Fitting an antibody Fv to a bacterial phosphoesterase

The site on this bacterial phosphoesterase posed a mixed chemical problem. Exposed aspartates lay near aromatic and aliphatic side chains, with an arginine and several glycines in the neighbouring loops. A binder had to cover the nonpolar surface while compensating any polar groups it took out of water.

Target sequence: MKIGVLSDTHLHSLDAGSKLASKLLNGPFTDVDVILHAGDCVFTDLENCFYPIPWYGVRGNMDVGQATLPVSRVLDLGGKKIGMIHGWGSGCDIETHVLDYFADCHLDVLIFGHSHRPVCRQLNNMLLLNPGSPTDRRSAPYHTVALLNIESDAVTAEIIRIDNRVTSKHYEKG

Starting Fv: VH: EVQLQQSGADLVKPGASVKLSCTASGFSITEHRMHWVKQRPEQGLEWIGRIRTRTGEKKYDPKFQGKATITTDTSSNTAYLQLSSLTSEDTAVYYCASMYVLLGYAMDYWGQGTSVTVSS VL: DIQMTQSPASLSASVGETVTITCRASGNIYMYLAWYQQKQGKSPQLLVYSAENLADGVPSRFSGSGSGTQYSLKINSLQPEDFGSYYCQHLAKYPLTFGGGTKLEIK

Backbone model:
Amino acid sequence: MKIGVLSDTHLHSLDAGSKLASKLLNGPFTDVDVILHAGDCVFTDLENCFYPIPWYGVRGNMDVGQATLPVSRVLDLGGKKIGMIHGWGSGCDIETHVLDYFADCHLDVLIFGHSHRPVCRQLNNMLLLNPGSPTDRRSAPYHTVALLNIESDAVTAEIIRIDNRVTSKHYEKG
Amino acid sequence: EVQLQQSGADLVKPGASVKLSCTASGFSITEHRMHWVKQRPEQGLEWIGRIRTRTGEKKYDPKFQGKATITTDTSSNTAYLQLSSLTSEDTAVYYCASMYVLLGYAMDYWGQGTSVTVSS
Amino acid sequence: DIQMTQSPASLSASVGETVTITCRASGNIYMYLAWYQQKQGKSPQLLVYSAENLADGVPSRFSGSGSGTQYSLKINSLQPEDFGSYYCQHLAKYPLTFGGGTKLEIK
């Protein structure tokens, strides 16, 4: 099972959403079975740009008025338990907060966002994953997404850079 | 039916200690975090602290460090609050509350409260 | 520590009116905020979690809103059973402090 993971897209238009979806579906997300979005989607119809791929989202701090988005999820995908929450706070407090949130759950993968910084590391038999942002990298060196691969006896993930070597600054004005 | 049943009212002397109990029914406290809240007469709510039942890890408001001790007994499905060196400032109703983490952090079930009166 | 400033401290209103109670946090709490109702002589009960979500069994006349440091509880078309005290609580970081409370009295 191959899972596309993104977060903090912060999009404001269908045109921007369609361009992102086309880029991902013709590239790193070509054969994904499921898409997970770790919050701050902002453009509520982004899910529709990836139709008909199954989509699971959580509410980020910029997703105001989105009562149908849950704060957190625990998903059973490919026989593995995946926790997902956007996260909150600043700096290294973000990981402390999301780990505390799920501390009483058995998880194979914990997915979060908020920092816009990619994270992919093993922690106590759990994969800790932040895909970064494909559209708003803030202080991160690259725009990123992640792929999560679940096989019968293995869980792996990779952070994927999607930059085209042109900065996004000329798009931030328009 | 989910319920948190607290121990009965206590009248205690200054300088003594008291241990309040909070027994859960309809759920296991091992899947929750147990919180304690103080309410003095005609006052608001004050968060005392919480315990993660599965590990015993505790967090307290600094105002209650050294005053309050939170423990659990998983075999009896009970949380405890011990208050030491009692003074008149400890006269209050004390509530236990459970937090189911996957509800996005909220104290979703509350006990009926236990009145503690410290009299000279 | 994050401090919660709740206003008003007391409020009188008639059945059928709409009222709003506010909480201001001293720092960003990222919508990790709950609202509780406490009727006279009773324990608190959860009304709203995560700033905007109604707890099970809470009437739709209650609504929570806000982001960042500013949050509100709105009660449309007040009913006699809404009389009591209301508290906000942030849950963004320890200690998990409450607002000072609002006593709602029915005229």

All structures and binding effects described here were computed, and none was measured. Numbering is sequential along each chain; H: and L: mark the binder's heavy and light chains, and unprefixed residues belong to the target. Each round modified the parent sequence, the best design up to that point.

At the start, the heavy chain faced the stretch from Asp100 to Asp104, with its third CDR against Tyr101 and Phe102. The light chain covered Trp88, Val71 and the loop around Arg59.

With H:R33G and L:Y32H in place in round 1, the target was predicted to be engaged far worse than by the parent sequence. H:Arg33 had formed salt bridges with Asp100 and Asp104 and a hydrogen bond to the Asp100 backbone, while L:Tyr32 had rested against Val71 and Trp88. The variant could not be placed reliably. Losing the charge or making the ring smaller and more polar could each have been responsible.

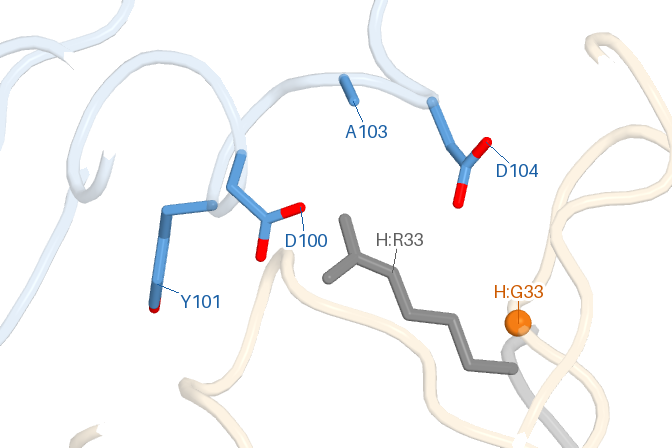
H:R33G near Asp100, Tyr101, Ala103 and Asp104, with the old side chain gray, the new one orange and target residues blue. These views use one predicted model apiece and draw its polar contacts as dashes; a bond that most other predictions lack is treated as absent in the text.

In round 2, H:R52S seemed to diminish predicted affinity sharply. H:Arg52 had paired with Asp104 and hydrogen-bonded to the Ala103 backbone. A short, neutral serine could offer neither the reach nor the charge, which may explain why no convincing complex emerged on this parent.

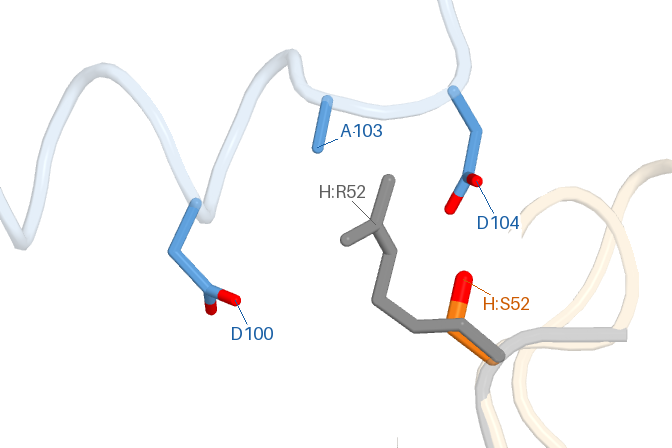
H:R52S, laid onto the parent's pose, near Asp100, Ala103 and Asp104.

Round 3 paired L:Y32F with L:E52V, and the computed outcome was positive for binding. L:Phe32 kept the tyrosine's packing on Val71 and Trp88. L:Glu52 had made a salt bridge with Arg59 and a hydrogen bond to the Gly65 backbone; valine exchanged these for nonpolar contact with Ala67. In the heavy chain, H:Arg52 now lay against Ala103. Burying less polar surface may have helped, although neither substitution could be credited alone. Both were carried forward.

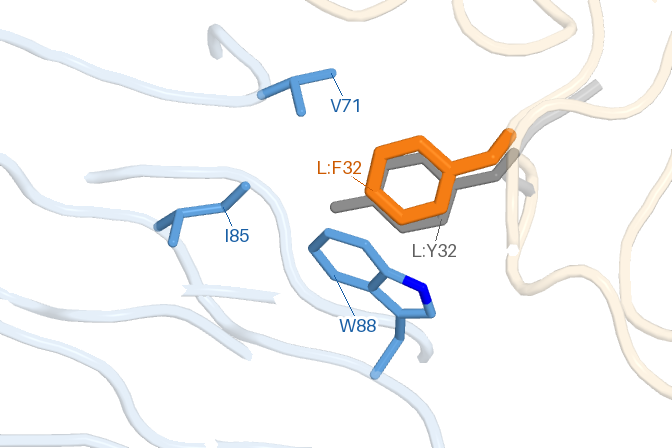
L:Y32F near Val71, Ile85 and Trp88.

Round 4 applied H:R52S to the new parent sequence, and predicted binding held about steady. The Ala103 packing and Asp104 salt bridge gave way to a serine hydrogen bond with Asp104, and L:Tyr94 settled against Asp100. The contrast with round 2 suggested that the revised light chain made the complex less dependent on this arginine. With no gain, the arginine stayed.

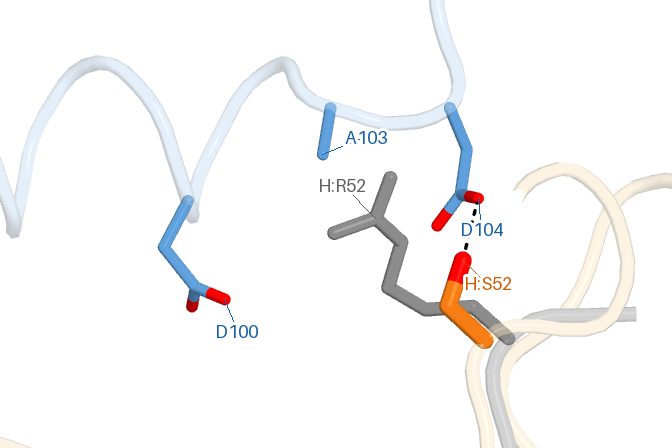
H:R52S near Asp100, Ala103 and Asp104.

With L:N53D in round 5, the modelled Fv engaged the target about as well as its parent. L:Asn53 had hydrogen-bonded to Arg59 and the Ala67 backbone, whereas aspartate formed only a salt bridge with Arg59. The new charge pair plausibly just offset the lost backbone bond, and asparagine was retained.

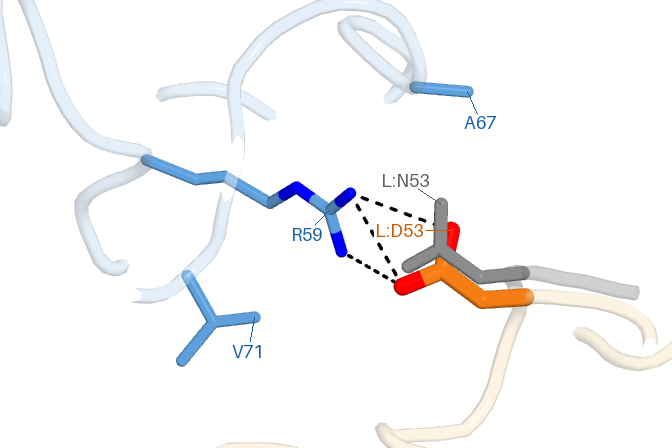
L:N53D near Arg59, Ala67 and Val71.

In round 6, H:R33E with L:Y94W appeared to cut predicted affinity severely. H:Arg33 had bridged Asp100 and Asp104 and bonded to the backbone of Asp100 and Tyr101, and L:Tyr94 had hydrogen-bonded to Asp100. No dependable binding mode was found. Glutamate would be expected to repel the aspartates, but the bulkier tryptophan, lacking the hydroxyl, might also have contributed.

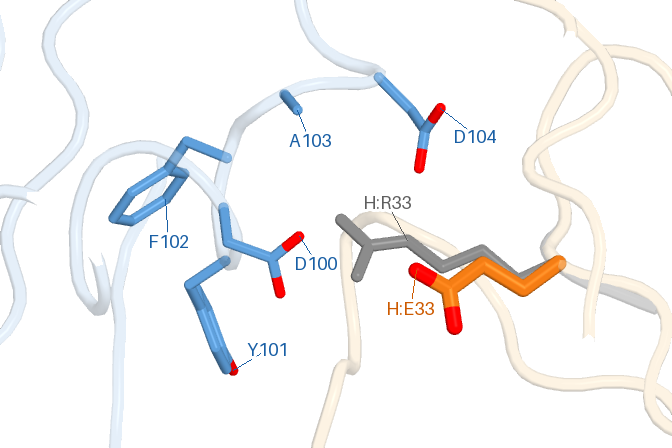
H:R33E, laid onto the parent's pose, near Asp100, Tyr101, Phe102, Ala103 and Asp104.

For H:R33N with L:S50V in round 7, the computed result was strongly negative for binding, and the Fv's position was uncertain. Asparagine could donate hydrogen bonds but lacked the length and charge with which H:Arg33 had held the aspartates. L:Ser50 had only grazed Arg59 and Val71, though a branched valine might have crowded them. Glycine, glutamate and asparagine at H:33 had all accompanied large losses, which implicated the arginine without isolating it.

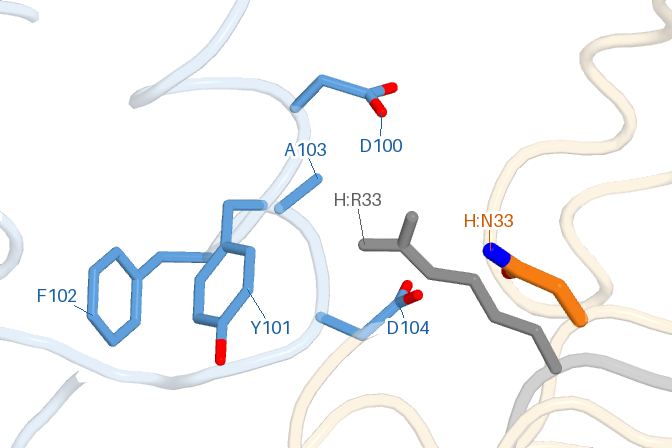
H:R33N near Asp100, Tyr101, Phe102, Ala103 and Asp104.

Round 8 combined H:R52I and L:S50R, and predicted binding worsened greatly, leaving no trustworthy model of the complex. Isoleucine offered no polar partner for Asp104, which both arginine and serine had engaged on this parent. Meanwhile, a long cation replaced L:Ser50 close to the like-charged Arg59. Either change could have been damaging.

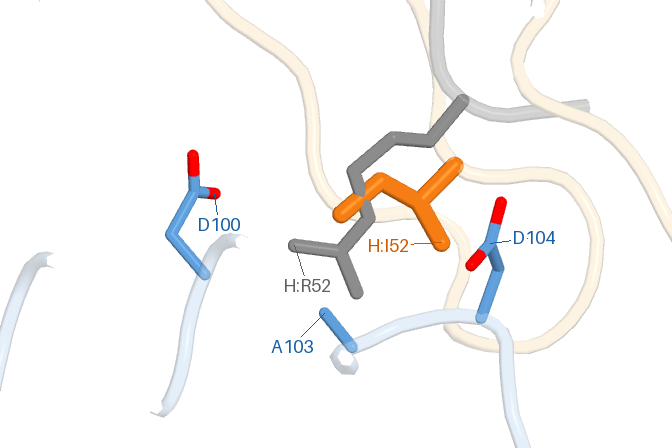
H:R52I near Asp100, Ala103 and Asp104.

Carrying L:A92S in round 9, the Fv was predicted to engage the target much as the parent sequence did. Alanine and serine both hydrogen-bonded to Trp88 through their own backbone, so the added hydroxyl apparently had little to contribute. Alanine was kept.

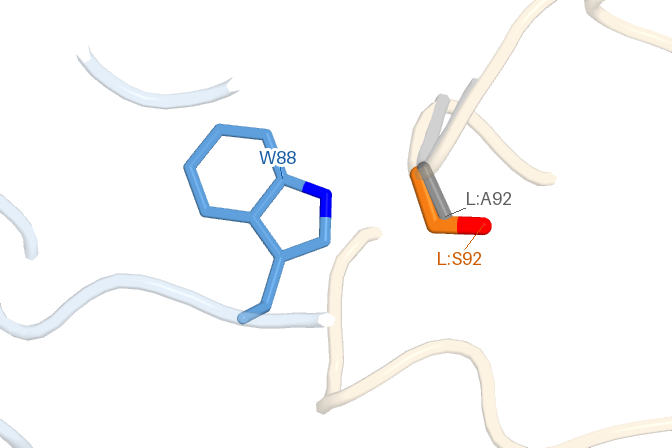
L:A92S near Trp88.

In round 10, L:N53G with L:Y94S seemed to lower modelled affinity. L:Asn53 had bonded to Arg59 and the Ala67 backbone, and L:Tyr94 to Asp100, but neither replacement kept a lasting contact. Both were probably too short to reach those partners, and their shares of the loss could not be separated.

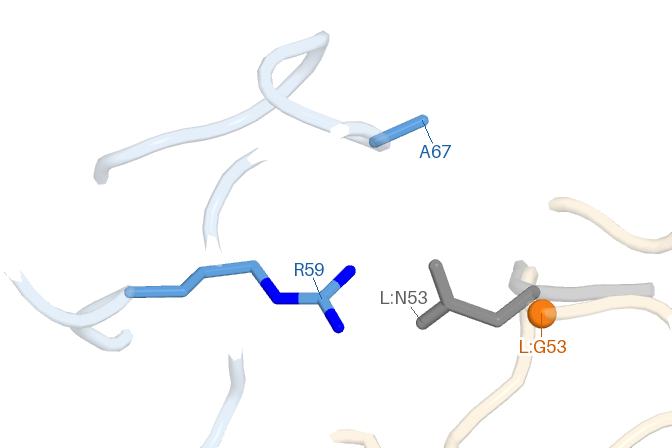
L:N53G near Arg59 and Ala67.

Round 11 made L:F32G alone, and the computed effect on binding was strongly negative. Glycine removed the ring that had covered Val71 and Trp88, and the Fv no longer found a well-defined position. Since tyrosine and phenylalanine had both packed there, a large aromatic face was the likely requirement, though added backbone flexibility may also have mattered.

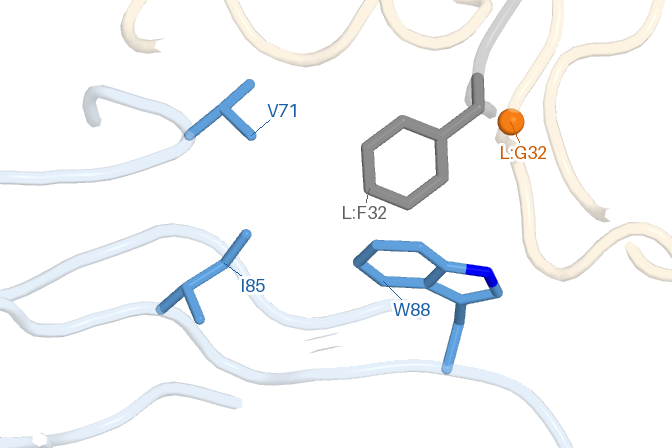
L:F32G near Val71, Ile85 and Trp88.

With H:R52E and L:Y94H in round 12, the predicted verdict was much worse binding, and the complex could not be modelled with confidence. Glutamate put a negative charge where arginine had paired with Asp104, while histidine may have fallen short of Asp100, the partner of L:Tyr94. Repulsion was a reasonable explanation, but the pairing left it unproven.

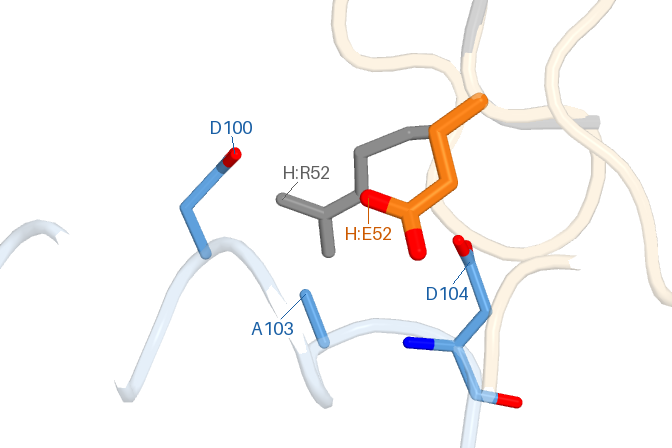
H:R52E, laid onto the parent's pose, near Asp100, Ala103 and Asp104.

With H:R52K in round 13, the target was engaged less well than by the parent sequence in the prediction. Lysine paired with Asp100, giving up the arginine's contacts with Ala103 and Asp104, and H:Tyr105 lost its hydrogen bond to the Tyr101 backbone. Because serine had been tolerated on this parent, positive charge was evidently not the deciding property. Turning toward Asp100 may have disturbed the surrounding network.

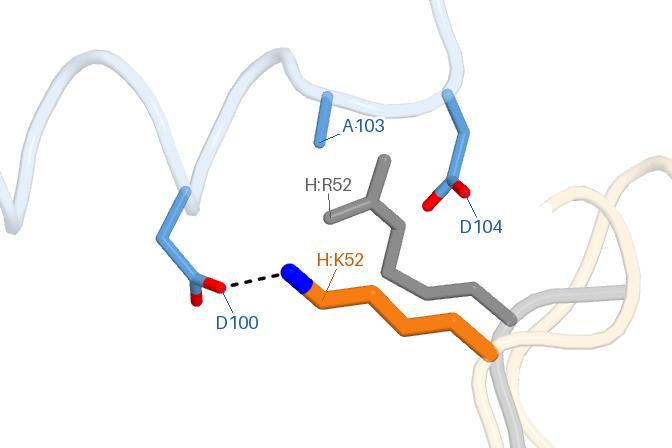
H:R52K near Asp100, Ala103 and Asp104.

In round 14, L:A51V appeared to enhance predicted affinity. Neither alanine nor valine made a persistent contact with the target, yet L:Tyr30 gained a hydrogen bond to the Gly89 backbone and L:Met31 came to rest against Arg59 and Gly60. The larger side chain perhaps acted indirectly, adjusting how the neighbouring first light-chain CDR sat. This variant became the parent sequence.

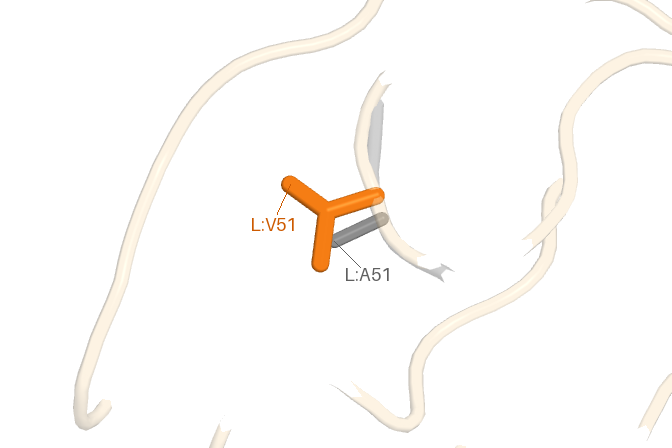
L:A51V, with no target residue close enough to be drawn.

For H:R50S in round 15, the computed outcome was heavily negative for binding. The H:Arg50 salt bridge with Asp100 disappeared, and serine made no stable contact in its place. H:Arg52 took up Asp100 and left Ala103, while H:Arg33 lost its bond to the Tyr101 backbone and H:Val101 its packing on that residue. H:Arg50 thus seemed to help organize the wider heavy-chain interface. As in round 13, a shift of H:52 toward Asp100 accompanied a loss.

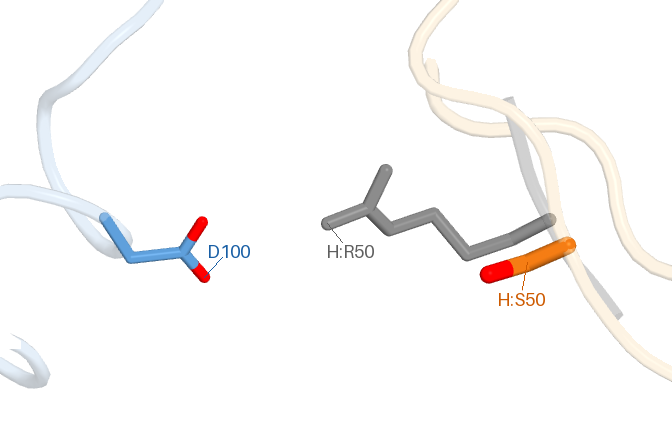
H:R50S near Asp100.

In round 16, L:Y30F left predicted binding essentially steady. Phenylalanine preserved the packing on Asn61, Trp88 and Gly89 but lost the hydrogen bond to the Gly89 backbone. The ring therefore seemed to do most of the work, and that bond was unlikely to explain the gain in round 14 by itself. Tyrosine remained.

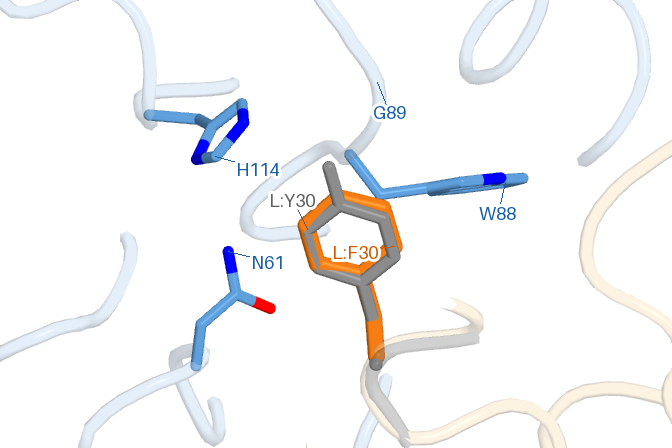
L:Y30F near Asn61, Trp88, Gly89 and His114.

The best design was the round 14 variant, carrying L:Y32F, L:A51V and L:E52V. It was predicted to bind far better than the starting Fv, and its interface was modelled with confidence.

Final Fv: VH: EVQLQQSGADLVKPGASVKLSCTASGFSITEHRMHWVKQRPEQGLEWIGRIRTRTGEKKYDPKFQGKATITTDTSSNTAYLQLSSLTSEDTAVYYCASMYVLLGYAMDYWGQGTSVTVSS VL: DIQMTQSPASLSASVGETVTITCRASGNIYMFLAWYQQKQGKSPQLLVYSVVNLADGVPSRFSGSGSGTQYSLKINSLQPEDFGSYYCQHLAKYPLTFGGGTKLEIK

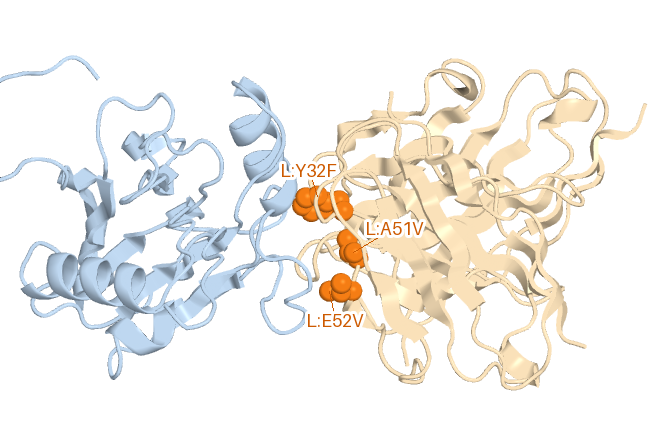
The final complex, with the target pale blue, the binder pale orange and side chains that differ from the start as orange spheres.

On the acidic side of this target, the predictions favored arginine at H:50 for Asp100 and, on evidence only from paired substitutions, at H:33 for Asp100 and Asp104. H:Arg52, which in the final model only packed on Ala103, was best retained, since lysine fared worse and serine was tolerated in just one background. H:Val101, H:Leu102 and H:Tyr105 covered Val74, Trp88, Tyr101 and Phe102 but were never varied.

Around Trp88, the predictions favored aromatic rings at L:30 and L:32, with no need for the hydroxyl, and accepted alanine or serine at L:92. They preferred valine at L:51 and, alongside L:Phe32, at L:52. Asparagine or aspartate at L:53 suited Arg59, while serine at L:50 and tyrosine at L:94 were the cautious choices. The changes to avoid were removing the L:32 ring, stripping the arginines at H:33 and H:50, and probably placing acidic residues opposite the target's aspartates.